Engineer: The only tryptophan in our target, the transcriptional regulator MraZ from Cereibacter sphaeroides, sits on a strand beside a helix that runs into a string of glutamates. A nanobody is modelled against that site.

The target sequence is: MAEAFRGEYNQKVDAKARVSIPAPFRRVIEAGDPKFSGGRSSFVLVYGGDRSYVECYTISEMERIEERIRSLPMGTPKRRYLERNMITLALNMELDEDGRIVLPPKGREKLGISPDELKGGTEATFAGTLNKFQIWKADIYAAELAAEEEVLLPPGADMLSLLEETGL

The starting nanobody is: QVQLVETGGGLVQPGGSLKLSCAASGSTGRIPISGWYRQAPGKQRELVATMLSGGRTLSEDSVKGRFTISRDNAKNTVYLQMNSLKPEDTAVYYCNAVFLGSGGQHYWGQGTQVTVSS

Backbone model:
Amino acid sequence: MAEAFRGEYNQKVDAKARVSIPAPFRRVIEAGDPKFSGGRSSFVLVYGGDRSYVECYTISEMERIEERIRSLPMGTPKRRYLERNMITLALNMELDEDGRIVLPPKGREKLGISPDELKGGTEATFAGTLNKFQIWKADIYAAELAAEEEVLLPPGADMLSLLEETGL
Amino acid sequence: QVQLVETGGGLVQPGGSLKLSCAASGSTGRIPISGWYRQAPGKQRELVATMLSGGRTLSEDSVKGRFTISRDNAKNTVYLQMNSLKPEDTAVYYCNAVFLGSGGQHYWGQGTQVTVSS
């Protein structure tokens, strides 16, 4: 059975931009890494697109996405857009022995983590969506959920408790 | 100091169109989350349309199909295209935004008047 990214996890980002990948997500990354043999596992971080978060894929899932992009007609605007935003604006990431990564400068820029916030420490939210996961600055993630709830439900300020209740 | 400035309001006949703009001024990052609200005389402020971090939009049923929220990232500007305007659309329209680096705080513009009358 294929492993899947499930749940929400808040993780601290230290002054050196190091962040732990949640243990459940590490299992999925390993299962999706054809070259993993008990050493360090790898995944792909995509910082493209009109977003304020990054999307992360296992090596195998990225290979499947690349195959689908290759099936598009060459030279078309749709294919060029996907190549730029999924392939060009992406980084290969490797976990260290402690299951951490260094959030790359392009990823920190995408999330809105300033050098000052990094120095004082901040939080990132890891959100699993089956065959991929997202990394958000935690405060923007909370604001996203509040904005969505406002359209659908009466106004409320309890966004982080909703995340914690849903992401067990 | 971050300021949101709405423009494009005015007087228009029923059935007409207006395009509102909301531009950030001051030291700001990107706008991941934005929206338009309105307040008619004697009524509470109501949400009209919102745009989320991934570009997905949501709008109230009363304006669906007539109003479109959009964004120009190069100009860091949010728009509301209003078509088929009705007298009941008369209100002060307010822009709202959350910026990267704001700690999730919402900022409000001062509003722009839209008047729809024959």

Analyst: What each sequence change does is inferred from predicted complexes, so structures and outcomes alike are computed, not measured. Numbering runs sequentially along each chain, without an antibody scheme. Every substitution is in the binder, and each variant is compared with the reference, the best design so far.

Engineer: What happens with glycine 103 to arginine, in CDR3?

Analyst: Computed binding drops sharply. The binder's Gly103 only grazes the target's Asp139, and the variant cannot be placed reliably. An acid nearby might seem to invite arginine, but the loop may need glycine's small size or backbone freedom.

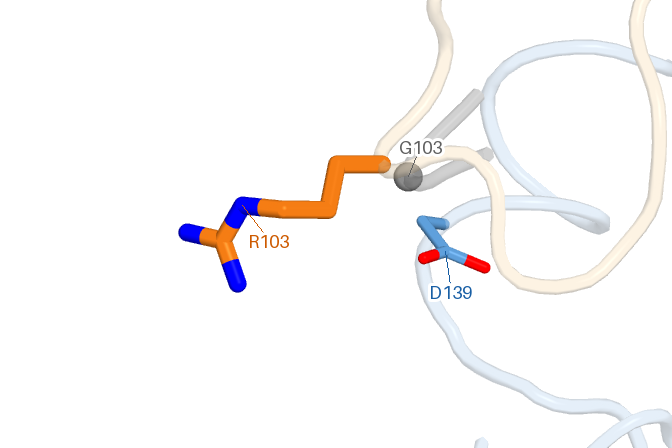
Glycine 103 to arginine is overlaid on the reference pose near target Asp139, with the old residue gray, the new orange and the target's residues blue. Here and below, any dashes link polar atoms that lie close in one sampled model; the discussion ignores those that don't recur across predictions.

Engineer: And valine 98 to phenylalanine with glycine 103 to tyrosine, both in CDR3?

Analyst: The pair is predicted to weaken binding greatly. The binder's Val98 lightly touches the target's Ile140 and Ala143, while Gly103 lies by target Asp139. No dependable pose emerges. The rings may crowd the helix, though neither can be blamed alone.

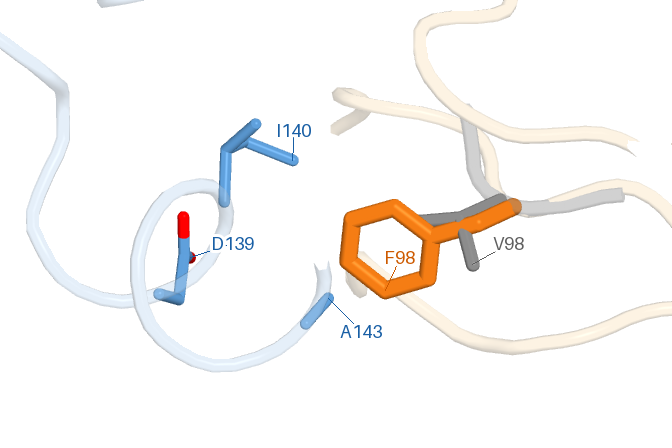
Valine 98 to phenylalanine is overlaid on the reference pose beside target Asp139, Ile140 and Ala143.

Engineer: How about serine 53 to valine, in CDR2?

Analyst: Computed binding falls steeply. The serine packs against the target's Tyr53 and Trp136 and hydrogen bonds to its Glu144 through both backbone and side chain. Valine leaves the pose uncertain, plausibly because it removes the hydroxyl and adds a branch in a snug spot.

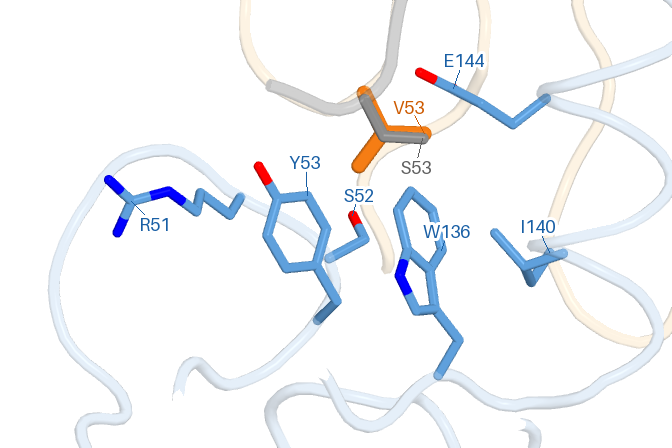
Serine 53 to valine is overlaid on the reference pose among target Tyr53, Trp136 and Glu144.

Engineer: What does histidine 106 to arginine do in CDR3?

Analyst: Computed binding goes up, and this becomes the reference. Histidine has no steady contact, whereas arginine just reaches the target's Ala147 and Glu150. The binder's Ser53 also gains a backbone-to-backbone hydrogen bond with target Ser52. A long, positive side chain probably suits this acidic stretch.

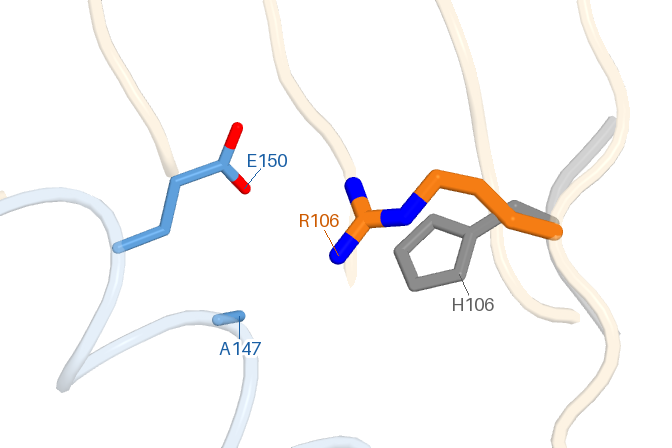
Histidine 106 to arginine is shown with target Ala147 and Glu150.

Engineer: In the same loop, leucine 100 to arginine?

Analyst: That is predicted to weaken binding. Leucine rests against the target's Gly112 and Ile140. Arginine keeps the first contact and hydrogen bonds to the backbone of target Glu109, but loses Ile140. Although the binder's Arg30 gains packing on target Asp50 and Arg51, the lost nonpolar contact seems to matter more.

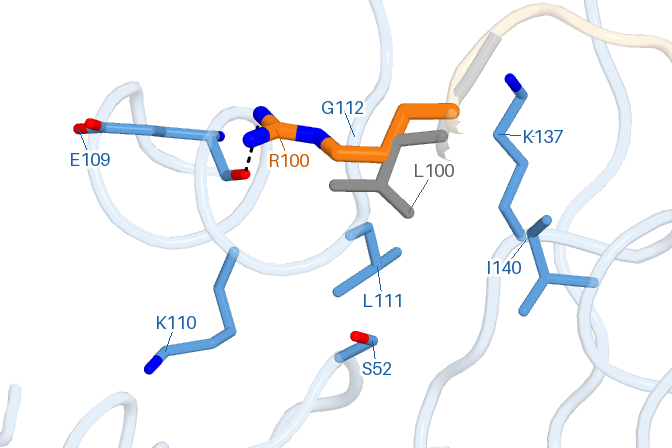
Leucine 100 to arginine appears among target Glu109, Gly112 and Ile140.

Engineer: What about leucine 52 to glutamine, in CDR2?

Analyst: Computed binding goes far down. Leucine lies against the target's Glu144 and Glu148, and the variant has no reliable placement. A neutral amide may sacrifice packing against the glutamates' carbon stems while offering too little in return.

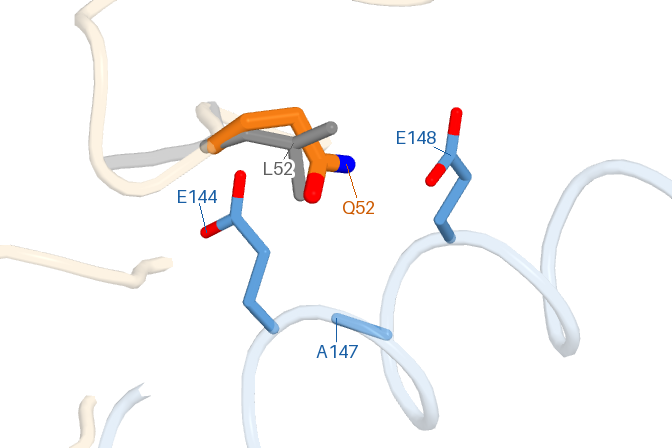
Leucine 52 to glutamine is overlaid on the reference pose near target Glu144, Ala147 and Glu148.

Engineer: Take proline 32 to phenylalanine in CDR1, with leucine 58 to isoleucine in CDR2.

Analyst: Together they are predicted to weaken binding severely. The proline contacts target Ile140, and the leucine contacts target Glu148 and Val151. Without a trustworthy pose, crowding by the ring is only a guess, and isoleucine's different branching could also contribute.

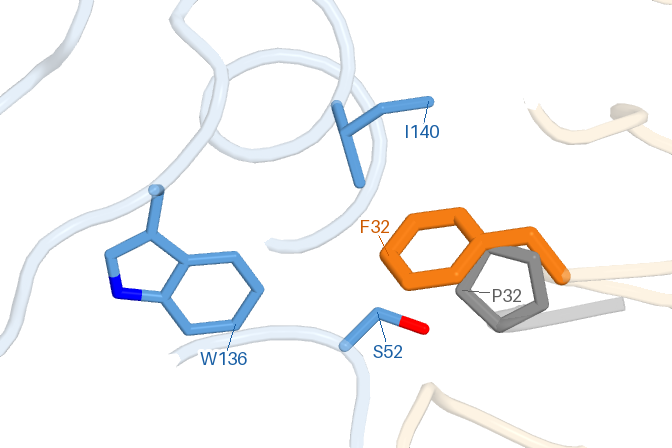
Proline 32 to phenylalanine is drawn with target Ser52, Trp136 and Ile140.

Engineer: And proline 32 to alanine, with glycine 101 to aspartate in CDR3?

Analyst: Computed binding rises, and both are carried forward. Alanine trades proline's packing on target Ile140 for light contact with that residue and target Ser52. Glycine skims the target's Gly112 and Lys137, while aspartate skims only the lysine, whose charge it may complement. The binder's Leu100 gains a backbone hydrogen bond to that lysine, and its Ser53 loses packing on target Tyr53. Neither substitution can take the credit alone.

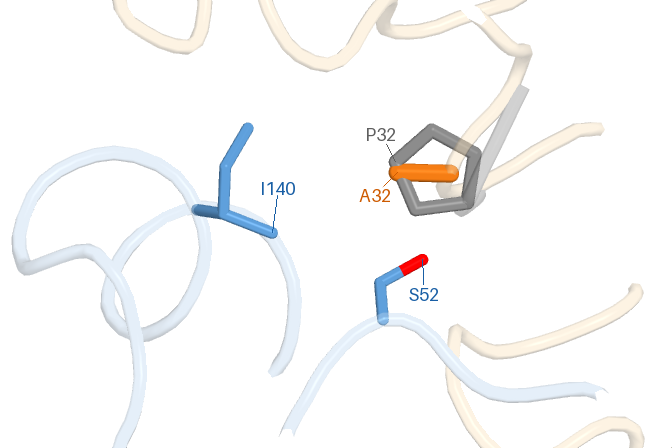
Proline 32 to alanine is shown beside target Ser52 and Ile140.

Engineer: What of leucine 52 to tyrosine, plus phenylalanine 99 to valine in CDR3?

Analyst: A large loss of binding is predicted. In the reference, the leucine packs along the target's Glu144, Ala147 and Glu148, and the phenylalanine brushes its Ile140. The variant has no convincing pose, so contacts cannot separate a poor tyrosine fit from a disturbed CDR3.

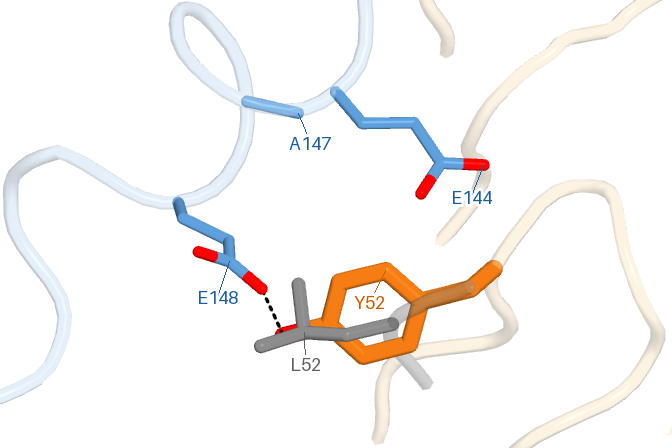
Leucine 52 to tyrosine appears with target Glu144, Ala147 and Glu148.

Engineer: How do arginine 30 to glutamine in CDR1 and glycine 54 to leucine in CDR2 fare?

Analyst: Computed binding goes down a long way. The arginine hydrogen bonds to the backbone of target Arg51, despite lying near the like charge of target Lys110, and glutamine holds no steady contact. Leucine packs on target Tyr53, replacing glycine's glancing contacts there and with target Asp50, Arg51 and Glu144. Either the lost bond or the added bulk could be responsible.

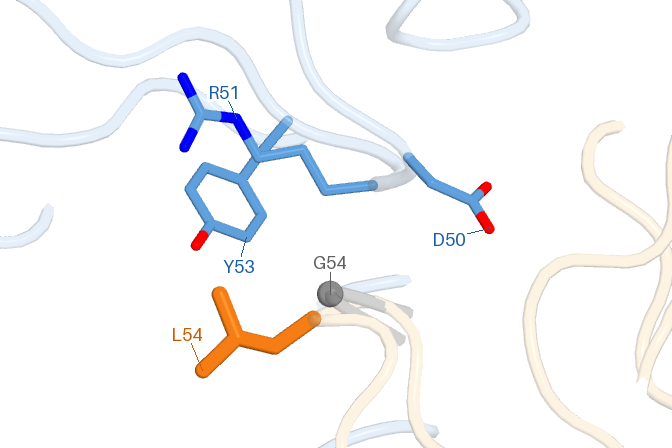
Glycine 54 to leucine is drawn near target Asp50, Arg51 and Tyr53.

Engineer: Isoleucine 33 to threonine, in CDR1?

Analyst: It is predicted to weaken binding. Isoleucine covers Ala143 and Glu144 on the target's helix, while threonine keeps only Glu144. The smaller, more polar side chain probably covers the alanine's methyl group less well.

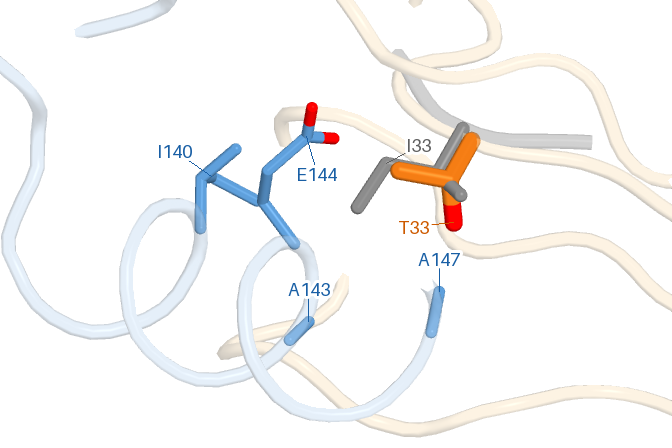
Isoleucine 33 to threonine is shown by target Ala143 and Glu144.

Engineer: What does leucine 58 to alanine do?

Analyst: Computed binding is essentially unchanged, and the reference keeps leucine. Alanine holds the contact with target Val151 and gives up target Glu148, suggesting that this extra packing contributes little.

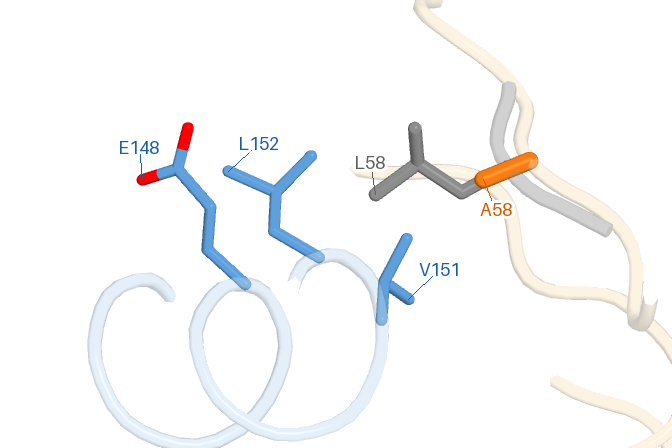
Leucine 58 to alanine appears beside target Glu148, Val151 and Leu152.

Engineer: And leucine 100 to phenylalanine with glycine 103 to phenylalanine?

Analyst: Computed binding falls heavily. The binder's Phe100 retains leucine's contacts with target Leu111, Gly112, Lys137 and Ile140, and adds target Ser52. Its Phe103 grazes target Glu117 as well as Asp139. However, the binder's Ser53 loses its backbone bond to target Ser52 and its packing on target Trp136. One or both rings may gain local contact by displacing CDR2.

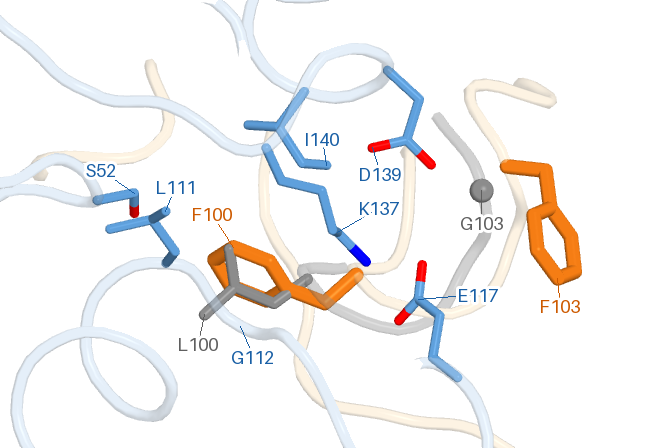
Leucine 100 to phenylalanine and glycine 103 to phenylalanine are drawn with target Ser52, Leu111, Glu117, Asp139 and Ile140.

Engineer: What about leucine 52 to lysine?

Analyst: This is predicted to strengthen binding, and it joins the reference. Lysine gives up packing on the target's Ala147 and Glu148 but still lies along Glu144, hydrogen bonds to its backbone and forms a salt bridge with target Glu149. Its carbon chain apparently stands in for leucine while its tip supplies the charge glutamine lacks.

Nearby contacts shift too. The binder's Leu47 and Thr50 now pack on target Glu148, and its Ser53 regains target Tyr53. Meanwhile Leu47 leaves target Glu150 and Val151, and the binder's Tyr37 loses its hydrogen bond to Glu150.

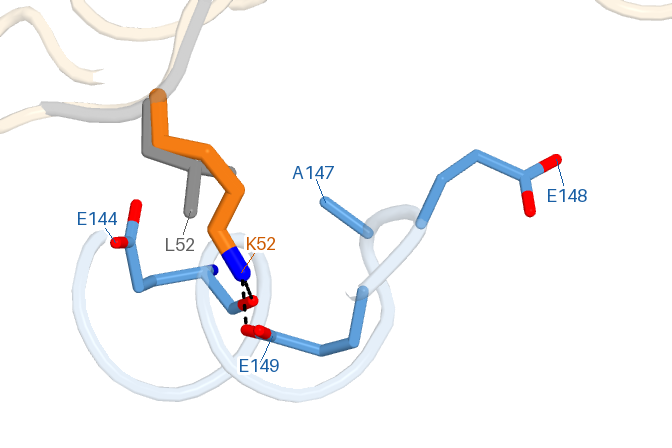
Leucine 52 to lysine is shown among target Glu144, Ala147, Glu148 and Glu149.

Engineer: In CDR3, glycine 104 to arginine?

Analyst: Computed binding plunges. The glycine sits lightly against the target's Asp139, Ile140 and Ala143, and the variant cannot be positioned with confidence. There may be no room for a side chain so near the helix.

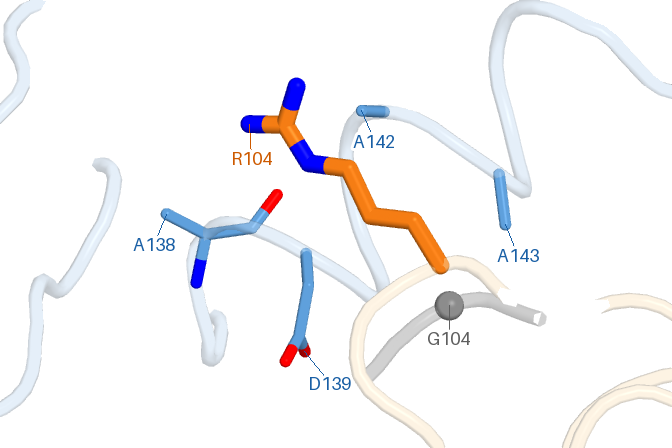
Glycine 104 to arginine is overlaid on the reference pose by target Asp139 and Ala143.

Engineer: How about leucine 100 to glycine?

Analyst: Much weaker binding is predicted, with no settled pose. Glycine removes the side chain that packs against the target's Leu111, Gly112 and Ile140, and may also loosen the backbone that bonds to target Lys137.

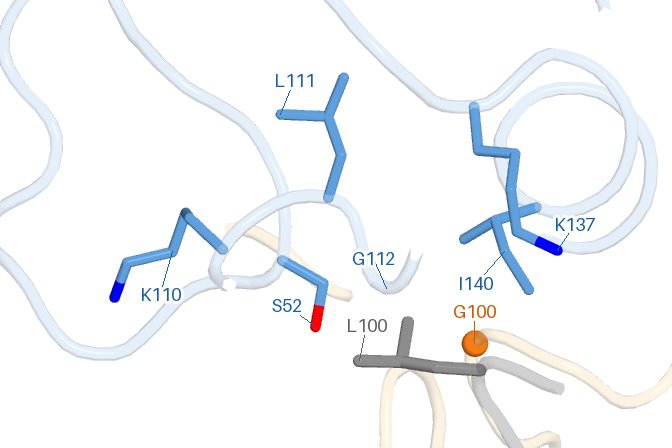
Leucine 100 to glycine appears with target Leu111, Gly112, Lys137 and Ile140.

Engineer: And glycine 104 to serine?

Analyst: Computed binding goes down sharply. Glycine's light contacts with the target helix again give way to an uncertain pose. Since serine suffers as arginine does, the position probably needs either minimal bulk or backbone angles that favor glycine.

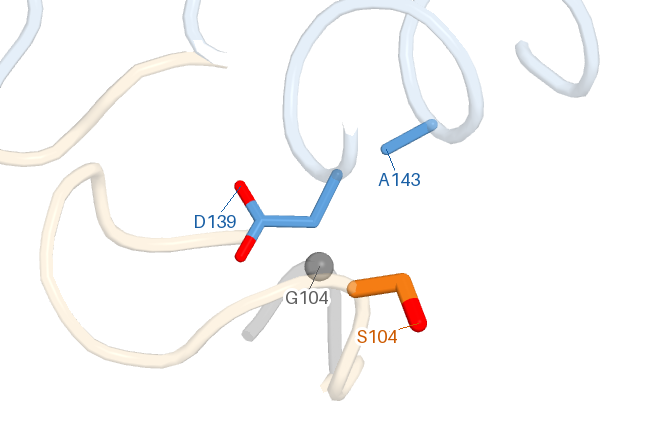
Glycine 104 to serine is overlaid on the reference pose near target Asp139 and Ala143.

Engineer: What happens with leucine 100 to asparagine?

Analyst: It is predicted to weaken binding greatly. Asparagine keeps the contact with target Gly112 and the backbone bond to Lys137, but loses the target's Leu111 and Ile140. The binder's Arg30 also loses a hydrogen bond to the backbone of target Lys110, and its Thr50 leaves target Glu148. Asparagine is close to leucine in size, which points to nonpolar character as the missing ingredient.

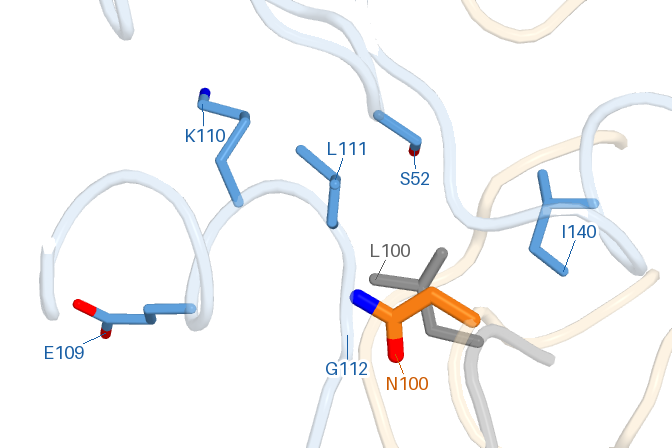
Leucine 100 to asparagine is drawn among target Leu111, Gly112 and Ile140.

Engineer: Which design comes out best overall?

Analyst: The one combining proline 32 to alanine, leucine 52 to lysine, glycine 101 to aspartate and histidine 106 to arginine. Its computed binding is far above the starting design's, and its interface is predicted with confidence.

Its sequence is: QVQLVETGGGLVQPGGSLKLSCAASGSTGRIAISGWYRQAPGKQRELVATMKSGGRTLSEDSVKGRFTISRDNAKNTVYLQMNSLKPEDTAVYYCNAVFLDSGGQRYWGQGTQVTVSS

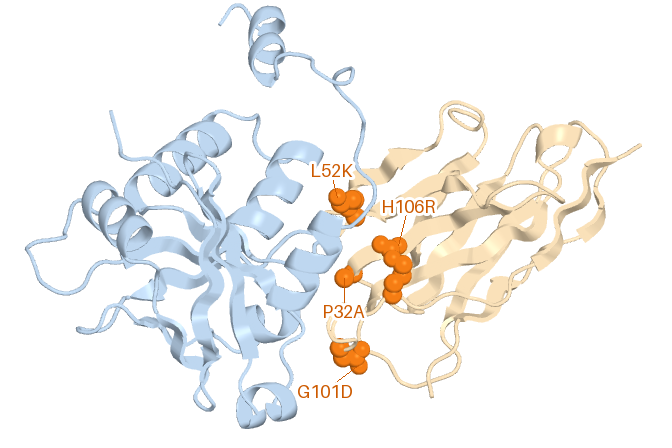
The whole final complex shows the target in pale blue and the binder in pale orange, with side chains that differ from the start as orange spheres.

Engineer: So what does this target want from a binder?

Analyst: The predictions favor nonpolar packing at binder positions 100 and 33: leucine against the target's Leu111, Gly112 and Ile140, and isoleucine over its Ala143 and Glu144. Beside target Trp136, they favor a small, hydrogen-bonding serine at binder position 53. Toward the target's glutamates, they favor long, positive side chains, with lysine at binder position 52 and arginine at 106.

The binder's framework also takes part, with Arg71 and Asn73 holding target Asp50, and Tyr37, Leu47 and Thr50 meeting target Glu148, though no variant tests them. Binder position 58 tolerates alanine, while the evidence for its Arg30, Ala32 and Asp101 comes only from paired substitutions.

In the binder, the predictions argue against replacing Gly104, adding bulk at Gly103, or making position 100 polar or tiny. Every variant introducing an aromatic ring also lowers computed binding, although each carries two substitutions. A nearby acid alone does not justify a positive charge, which seems to help where it fits without crowding a loop or stripping away a nonpolar anchor.